The target is an endonuclease from unclassified Caudoviricetes.

Target sequence: MTELQLQSEIAVKHSQKYPEKWGQLFHISNERANRKQAYLAKSIGIVPGVADFIYLDKKFNAATEIKVDGSSHEIAKLKAQVRWGKVWEKMSKKNNWRMCFTSEQALNCYEGNFEGYTIKQVSRIIKNAKHKSITLRWQENF

Starting minibinder: SMEEKFKKALEDKVRLVYFLYSIYEQNKAVRENKEVREALEELAQGVLDYAKEQGDEEFAKVIEELMKQ

Folding the sequences together gives this model.
Amino acid sequence: MTELQLQSEIAVKHSQKYPEKWGQLFHISNERANRKQAYLAKSIGIVPGVADFIYLDKKFNAATEIKVDGSSHEIAKLKAQVRWGKVWEKMSKKNNWRMCFTSEQALNCYEGNFEGYTIKQVSRIIKNAKHKSITLRWQENF
Amino acid sequence: SMEEKFKKALEDKVRLVYFLYSIYEQNKAVRENKEVREALEELAQGVLDYAKEQGDEEFAKVIEELMKQ
């Protein structure tokens, strides 16, 4: 399963489970945004590391970075994602960021039951990395 | 410097709000969804307040214009 396939699964499952929440879950793509938005947002655009999904609600907001369990990632890209997550959480006390490895984890975040790695947990993984790339796994032994 | 870090963080927040509004506007039915509109406006208000605290009138005006639609 690719990250894109997992992201598509998340979007489909959420829309099927919560049709009444249509439009509250934003699927973000840096490449699509950069290509089309460049001329419209010359001084304002999407920064590197932005989460794959943003969920907006009255009581909480969630940003989820989606990873495939056991996939390899460059530490520099993980750092950019954590930096953006810190910016997100500073925007409002309602804002929560998680790195999610399954559609269930992501959907739980959009229900206000935050699962996945926190900023602190991913930051610890980055700090302990011995190479320029790391294999990310949900739950442990990293 | 610390000033550069705060200004970069403000830029990141403004860019996100701008981007969310641009995506939201592409679907008129979603734009008319009260729950989505209120949540987005609340997030934008928080960024506006932060911009004012930092004394950045230019970004404050950008956010204010977005919220008027």

All structures and effects here are computed, not measured, with each outcome resting on how a model rates the predicted interface.

The first design is I23Q, in helix 1, where the binder's Ile23 rests against target Phe26. Scored against the target, it shows a predicted loss in affinity. The model cannot place it reliably, perhaps because a polar amide is a poorer partner for that ring in this arrangement.

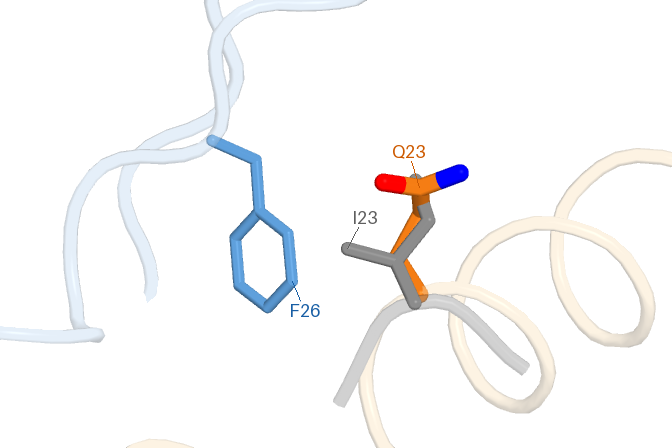
I23Q beside target Phe26, with the old side chain gray, the new one orange and target residues blue. These views use one predicted model apiece and draw its polar contacts as dashes; a bond that most other predictions lack is treated as absent in the text.

L16I changes a helix 1 leucine that touches target Trp84, Trp88 and Met91. Here's what it does to this binder: it raises predicted affinity, so it stays. The pose shifts, with Ile16 on target Val87 and binder Glu11 and Arg15 reaching target Ile46 and Arg83, respectively. Branching nearer the backbone may seat the helix better on this hydrophobic patch.

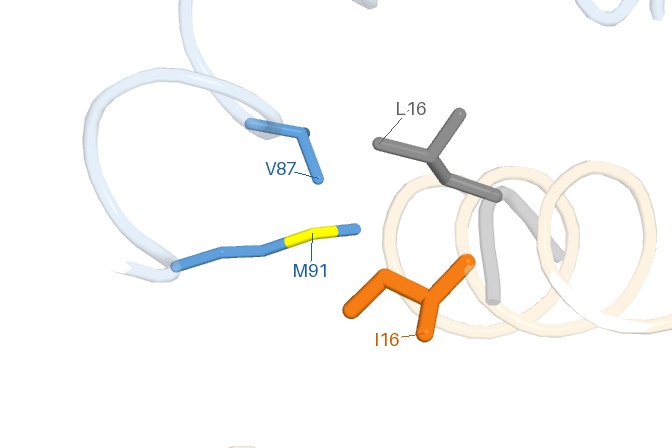
L16I near target Val87 and Met91, with the old binder laid onto the new pose.

Next come I16A, Y21F and E65W. Binder Ile16 touches target Val87, Tyr21 meets target Gln37, and Glu65 in helix 4 has no steady partner. This variant is expected to lose a great deal of affinity. No convincing pose emerges. Lost hydrophobic bulk at position 16 is plausible, but no mutation is isolated.

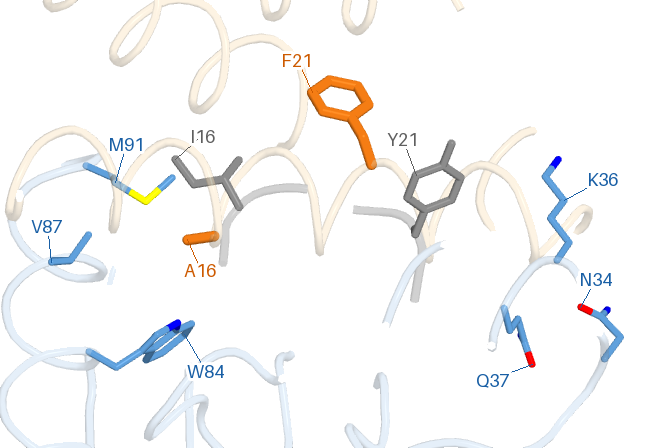
I16A and Y21F with target Gln37, Trp84, Val87 and Met91.

R15Y replaces a helix 1 arginine lying against target Ile46, Trp84 and the similarly charged Arg83. By the model's reckoning, it is a weaker binder than the running best. Tyr15 touches target Ile46 and Val47, while binder Glu11 and Tyr18 lose packing, which may outweigh any relief of charge repulsion.

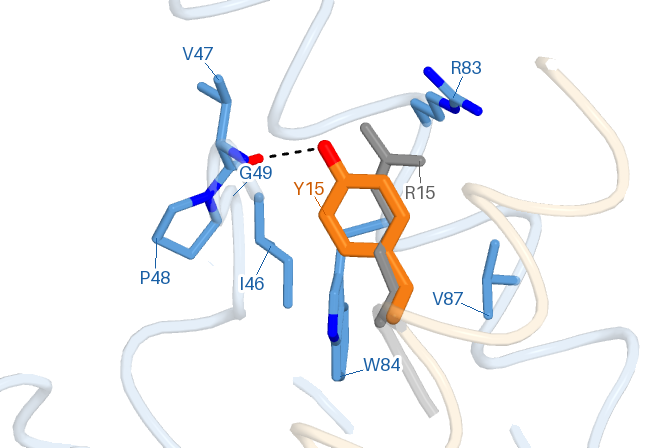
R15Y among target Ile46, Val47, Arg83 and Trp84.

F19L and L43T alter helices 1 and 3. Both original residues touch target Trp88 and Met91, and Phe19 also reaches target Ile54 and Trp84. Under this variant, interaction is predicted to be strongly disfavoured. Its placement is uncertain, possibly because two smaller side chains, one polar, cover the hydrophobic patch poorly.

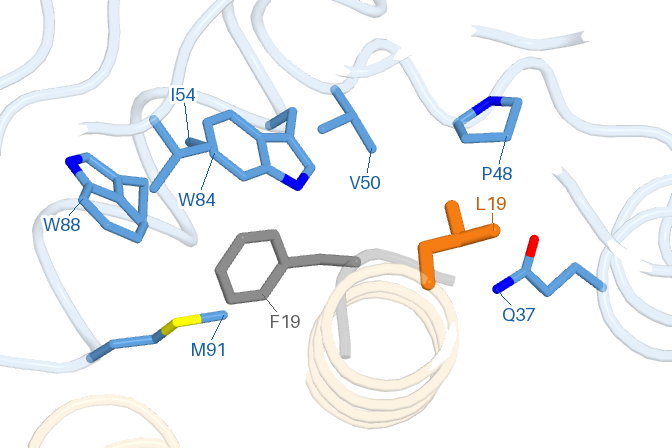
F19L laid onto the earlier pose, near target Ile54, Trp84, Trp88 and Met91.

R15E and F19V change the arginine beside target Arg83 and the phenylalanine on that same patch. Modeled together, they appear to impair binding. Glu15 gains a salt bridge to target Arg83 and a hydrogen bond to the target's Gly49 backbone, but Val19 reaches only target Val50 and Trp84. Losing the ring may cost more than the charge pairing returns.

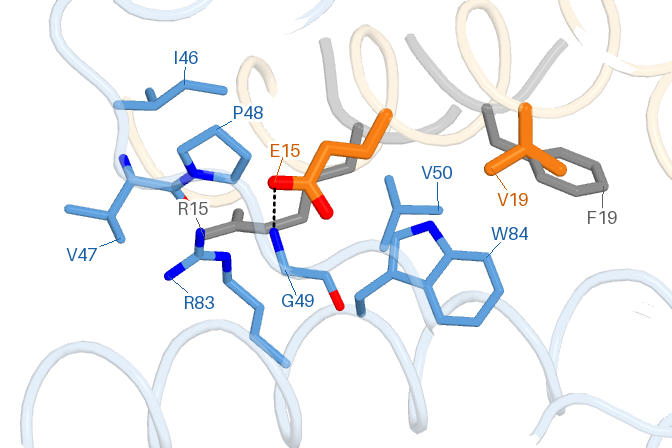
R15E and F19V with target Gly49, Val50, Arg83 and Trp84.

R15W comes with S22R. Binder Arg15 touches target Ile46, Arg83 and Trp84, whereas Ser22 has no consistent contact. The prediction is a loss in affinity. Trp15 keeps only target Ile46, and Arg22 finds no partner. As with tyrosine, a rigid ring may substitute poorly for arginine's flexible reach.

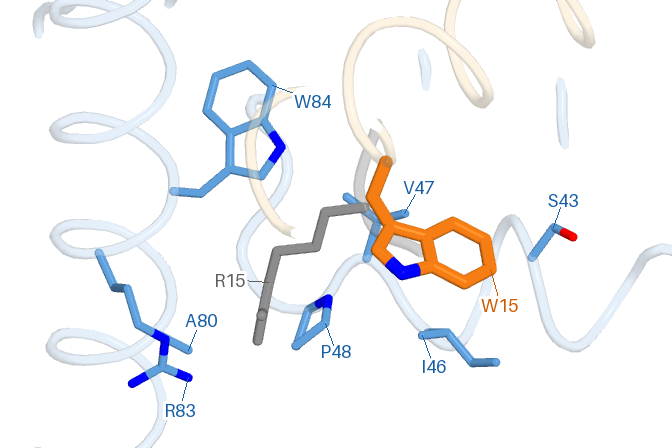
R15W near target Ile46, Arg83 and Trp84.

D12E lengthens a helix 1 aspartate that forms a salt bridge with target Arg83 and touches target Val87. In the model, this lowers affinity. Glu12 keeps the Val87 contact but not the bridge, suggesting that the extra methylene misplaces the charge.

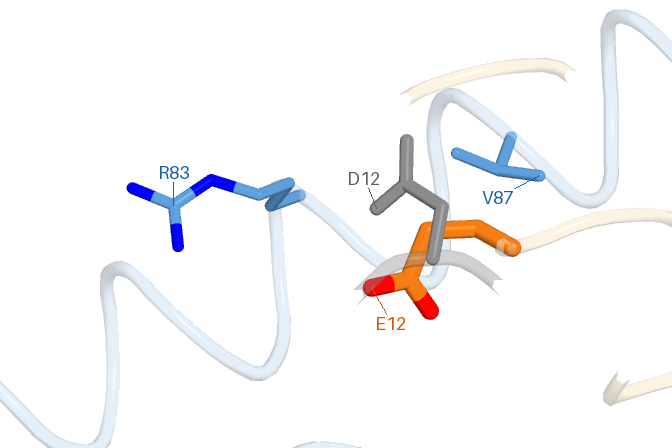
D12E with target Arg83 and Val87.

I16W puts an indole where the binder's isoleucine meets target Val87. The variant is predicted to lose affinity sharply. The model settles on no pose, and the likeliest reading is that tryptophan is too large for this spot.

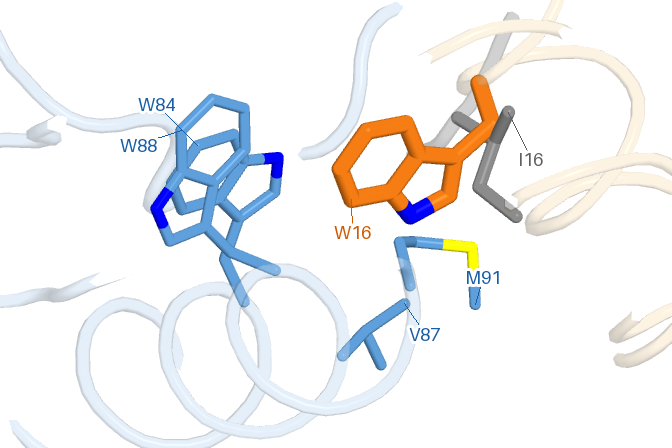
I16W among target Trp84, Val87, Trp88 and Met91.

Y18I, V30K and A39V span three helices. Binder Tyr18 hydrogen-bonds to target Asn30 and touches target Gln37, Pro48 and Val50. Binder Val30 has no steady contact, and Ala39 meets target Leu56. By the model's reckoning, this is a stronger binder than the running best, and all three carry forward. Ile18 keeps only target Gln37, Lys30 stays free, and Val39 spreads across target Leu56, Asp57 and Lys58. Fuller packing there may help, though the credit cannot be divided.

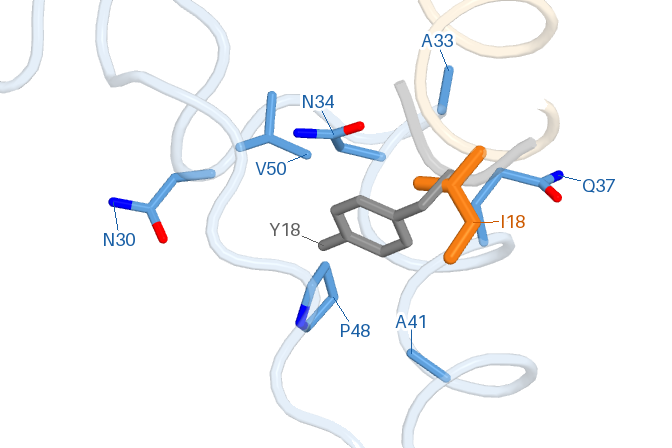
Y18I near target Asn30, Gln37, Pro48 and Val50.

E11Y and V39H replace the binder's contacts with target Ile46 and the target's Leu56 to Lys58 stretch, respectively. Interaction is expected to be heavily disfavoured. No dependable pose results; either new ring could be hard to accommodate.

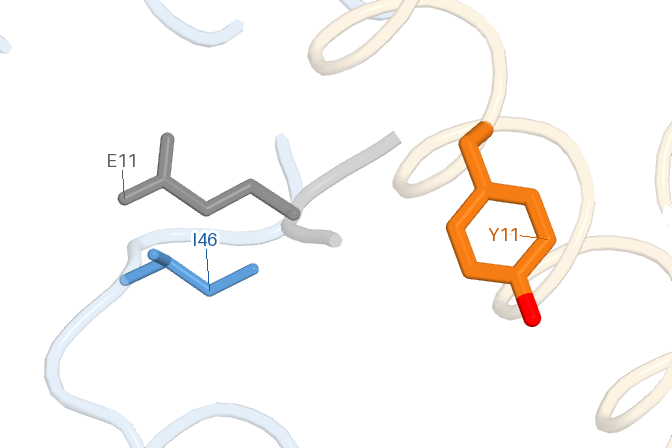
E11Y laid onto the earlier pose, beside target Ile46.

Y21L and L43F change a tyrosine touching target Gln37 and a leucine that only grazes the target around Leu56, Trp88 and Met91. As modeled, the pair appears to impair binding severely. The complex is poorly defined, so crowding by Phe43 and loss of the Tyr21 contact both remain guesses.

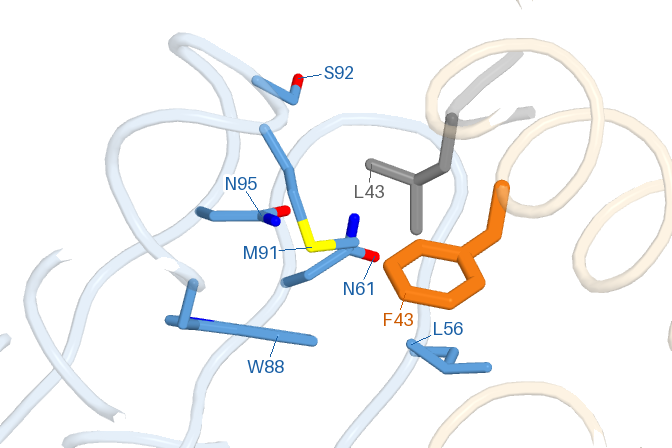
L43F near target Leu56, Asn61, Trp88 and Met91.

E11V, D12Y and Q26Y all fall in helix 1. Glu11 touches target Ile46, Asp12 pairs with target Arg83, and Gln26 lies against target Phe26 and Glu31. Scored against the target, the design shows a large predicted loss in affinity. It cannot be placed with confidence, perhaps because it removes two negative charges while adding two bulky rings.

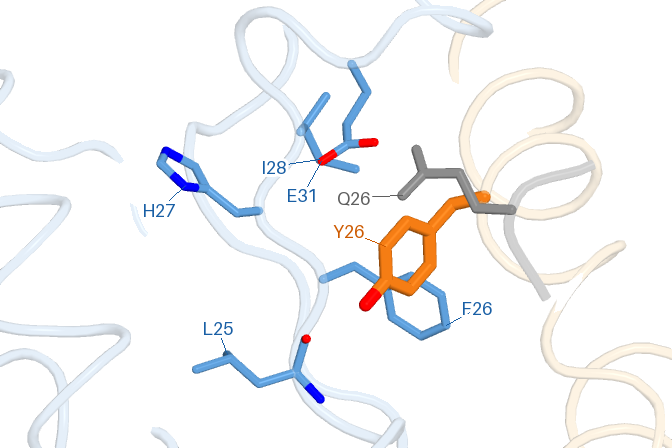
Q26Y laid onto the earlier pose, near target Phe26 and Glu31.

E35D shortens a helix 3 glutamate that leans on target Lys58, close to the negative charge of target Asp57. Here's what that does: it greatly lowers computed affinity. There is no trustworthy pose to inspect, but aspartate may reach the lysine less well while still feeling the repulsion.

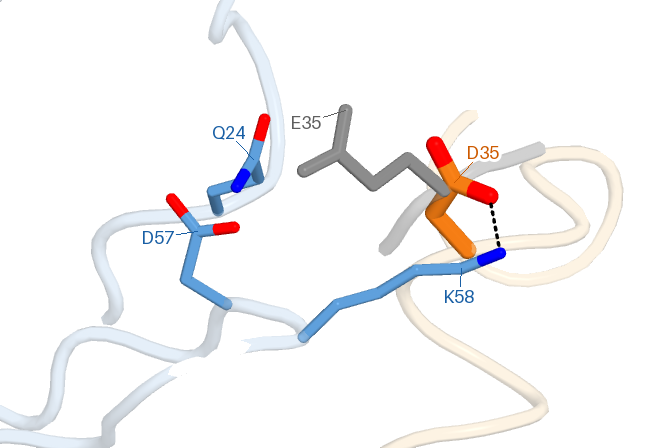
E35D with target Gln24, Asp57 and Lys58.

I23Q now appears alongside Q69I. Binder Ile23 still touches target Phe26, and the terminal Gln69 has no regular partner. This variant is predicted to gain affinity, and both mutations are kept. In a shifted pose, Gln23 meets target Phe26 and Ile28, binder Lys13 reaches target Met91, and Ile69 just brushes target Gln37. Since I23Q alone hurt the starting design, the difference presumably lies in the intervening mutations or Q69I.

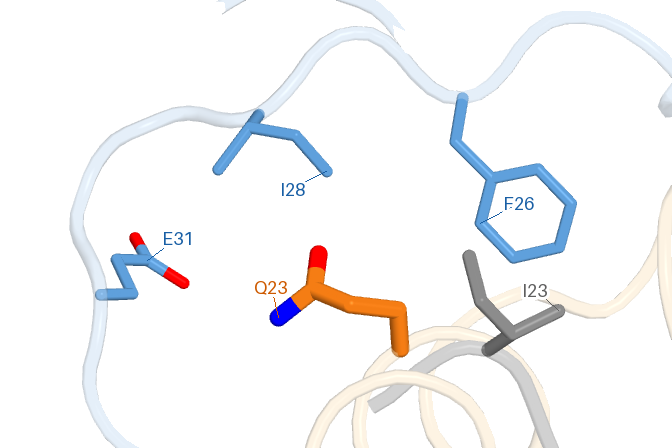
I23Q near target Phe26 and Ile28, with the old binder laid onto the new pose.

The next design combines K8Q, V36Y and V39Y. Binder Lys8 sits near target Arg83, Val36 touches target Gln24 and Phe26, and Val39 covers target Leu56 to Lys58. The model rates it a far weaker binder than the running best. It finds no clear pose, and as with V39H, large rings on helix 3 may not fit.

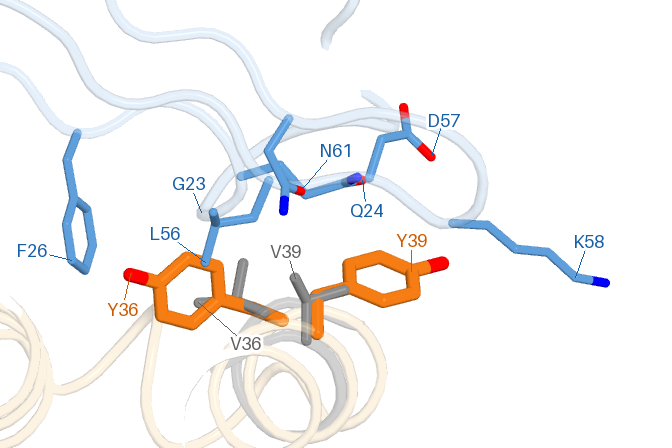
V36Y and V39Y with target Gln24, Phe26, Leu56 and Lys58.

K30M changes a helix 2 lysine that touches target Gly23 and Phe26 and hydrogen-bonds to the target backbone at Gly23 and Leu25. Under this variant, interaction is predicted to be favoured, so it becomes the running best. Met30 retains only target Phe26, whose ring plausibly suits an uncharged, flexible neighbour. Binder Asp12 loses its salt bridge to target Arg83, so that pairing seems dispensable here.

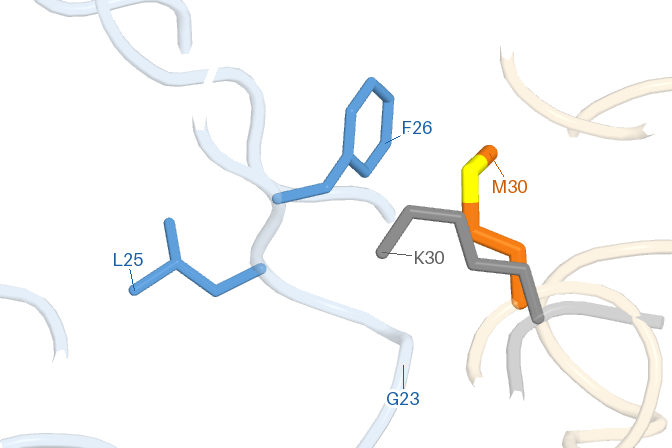
K30M beside target Gly23, Leu25 and Phe26.

M30V and N33K replace the methionine on target Phe26 and a loop asparagine hydrogen-bonded to the target's Trp22 backbone. When modeled, they appear to impair binding. Val30 touches target Trp22, Gly23 and Phe26, and Lys33 bonds to the target backbone at Glu20 and Trp22. However, binder Glu35 loses its hold on target Lys58, which may matter more.

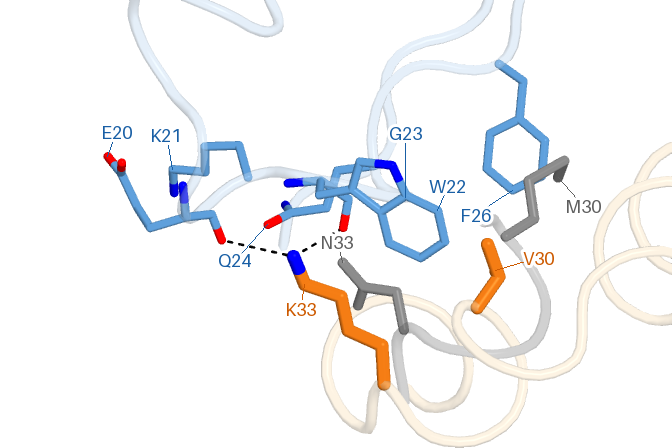
M30V and N33K with target Glu20, Trp22, Gly23 and Phe26.

The best design overall carries L16I, Y18I, I23Q, V30M, A39V and Q69I. It is predicted to bind far better than the start, with a confidently modeled interface.

Final sequence: SMEEKFKKALEDKVRIVIFLYSQYEQNKAMRENKEVREVLEELAQGVLDYAKEQGDEEFAKVIEELMKI

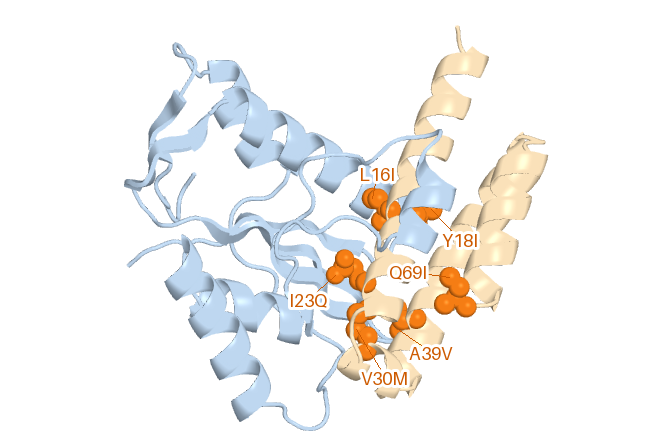
The final complex, with the target pale blue, the binder pale orange and side chains that differ from the start as orange spheres.

The predictions favour a hydrophobic centre on helix 1: medium-sized, branched Ile16 against target Trp84, Val87, Trp88 and Met91, and aromatic Phe19 against target Ile28 and Val50. Beside them, long, flexible Arg15 lies along target Ile44 to Val47 and hydrogen-bonds to the backbone there. Target Phe26 takes methionine at binder position 30 and, in this background, glutamine at 23.

On helix 3, they favour compact valines at 36 and 39, with binder Glu35 and Glu38 engaging target Lys58 and binder Glu42 pairing with target Lys94. They argue against tryptophan at 16, rings at 15, lengthening Asp12 and shortening Glu35. Rings at 36 or 39 and smaller residues at 16 or 19 also look risky, although those appear only in combination with other mutations.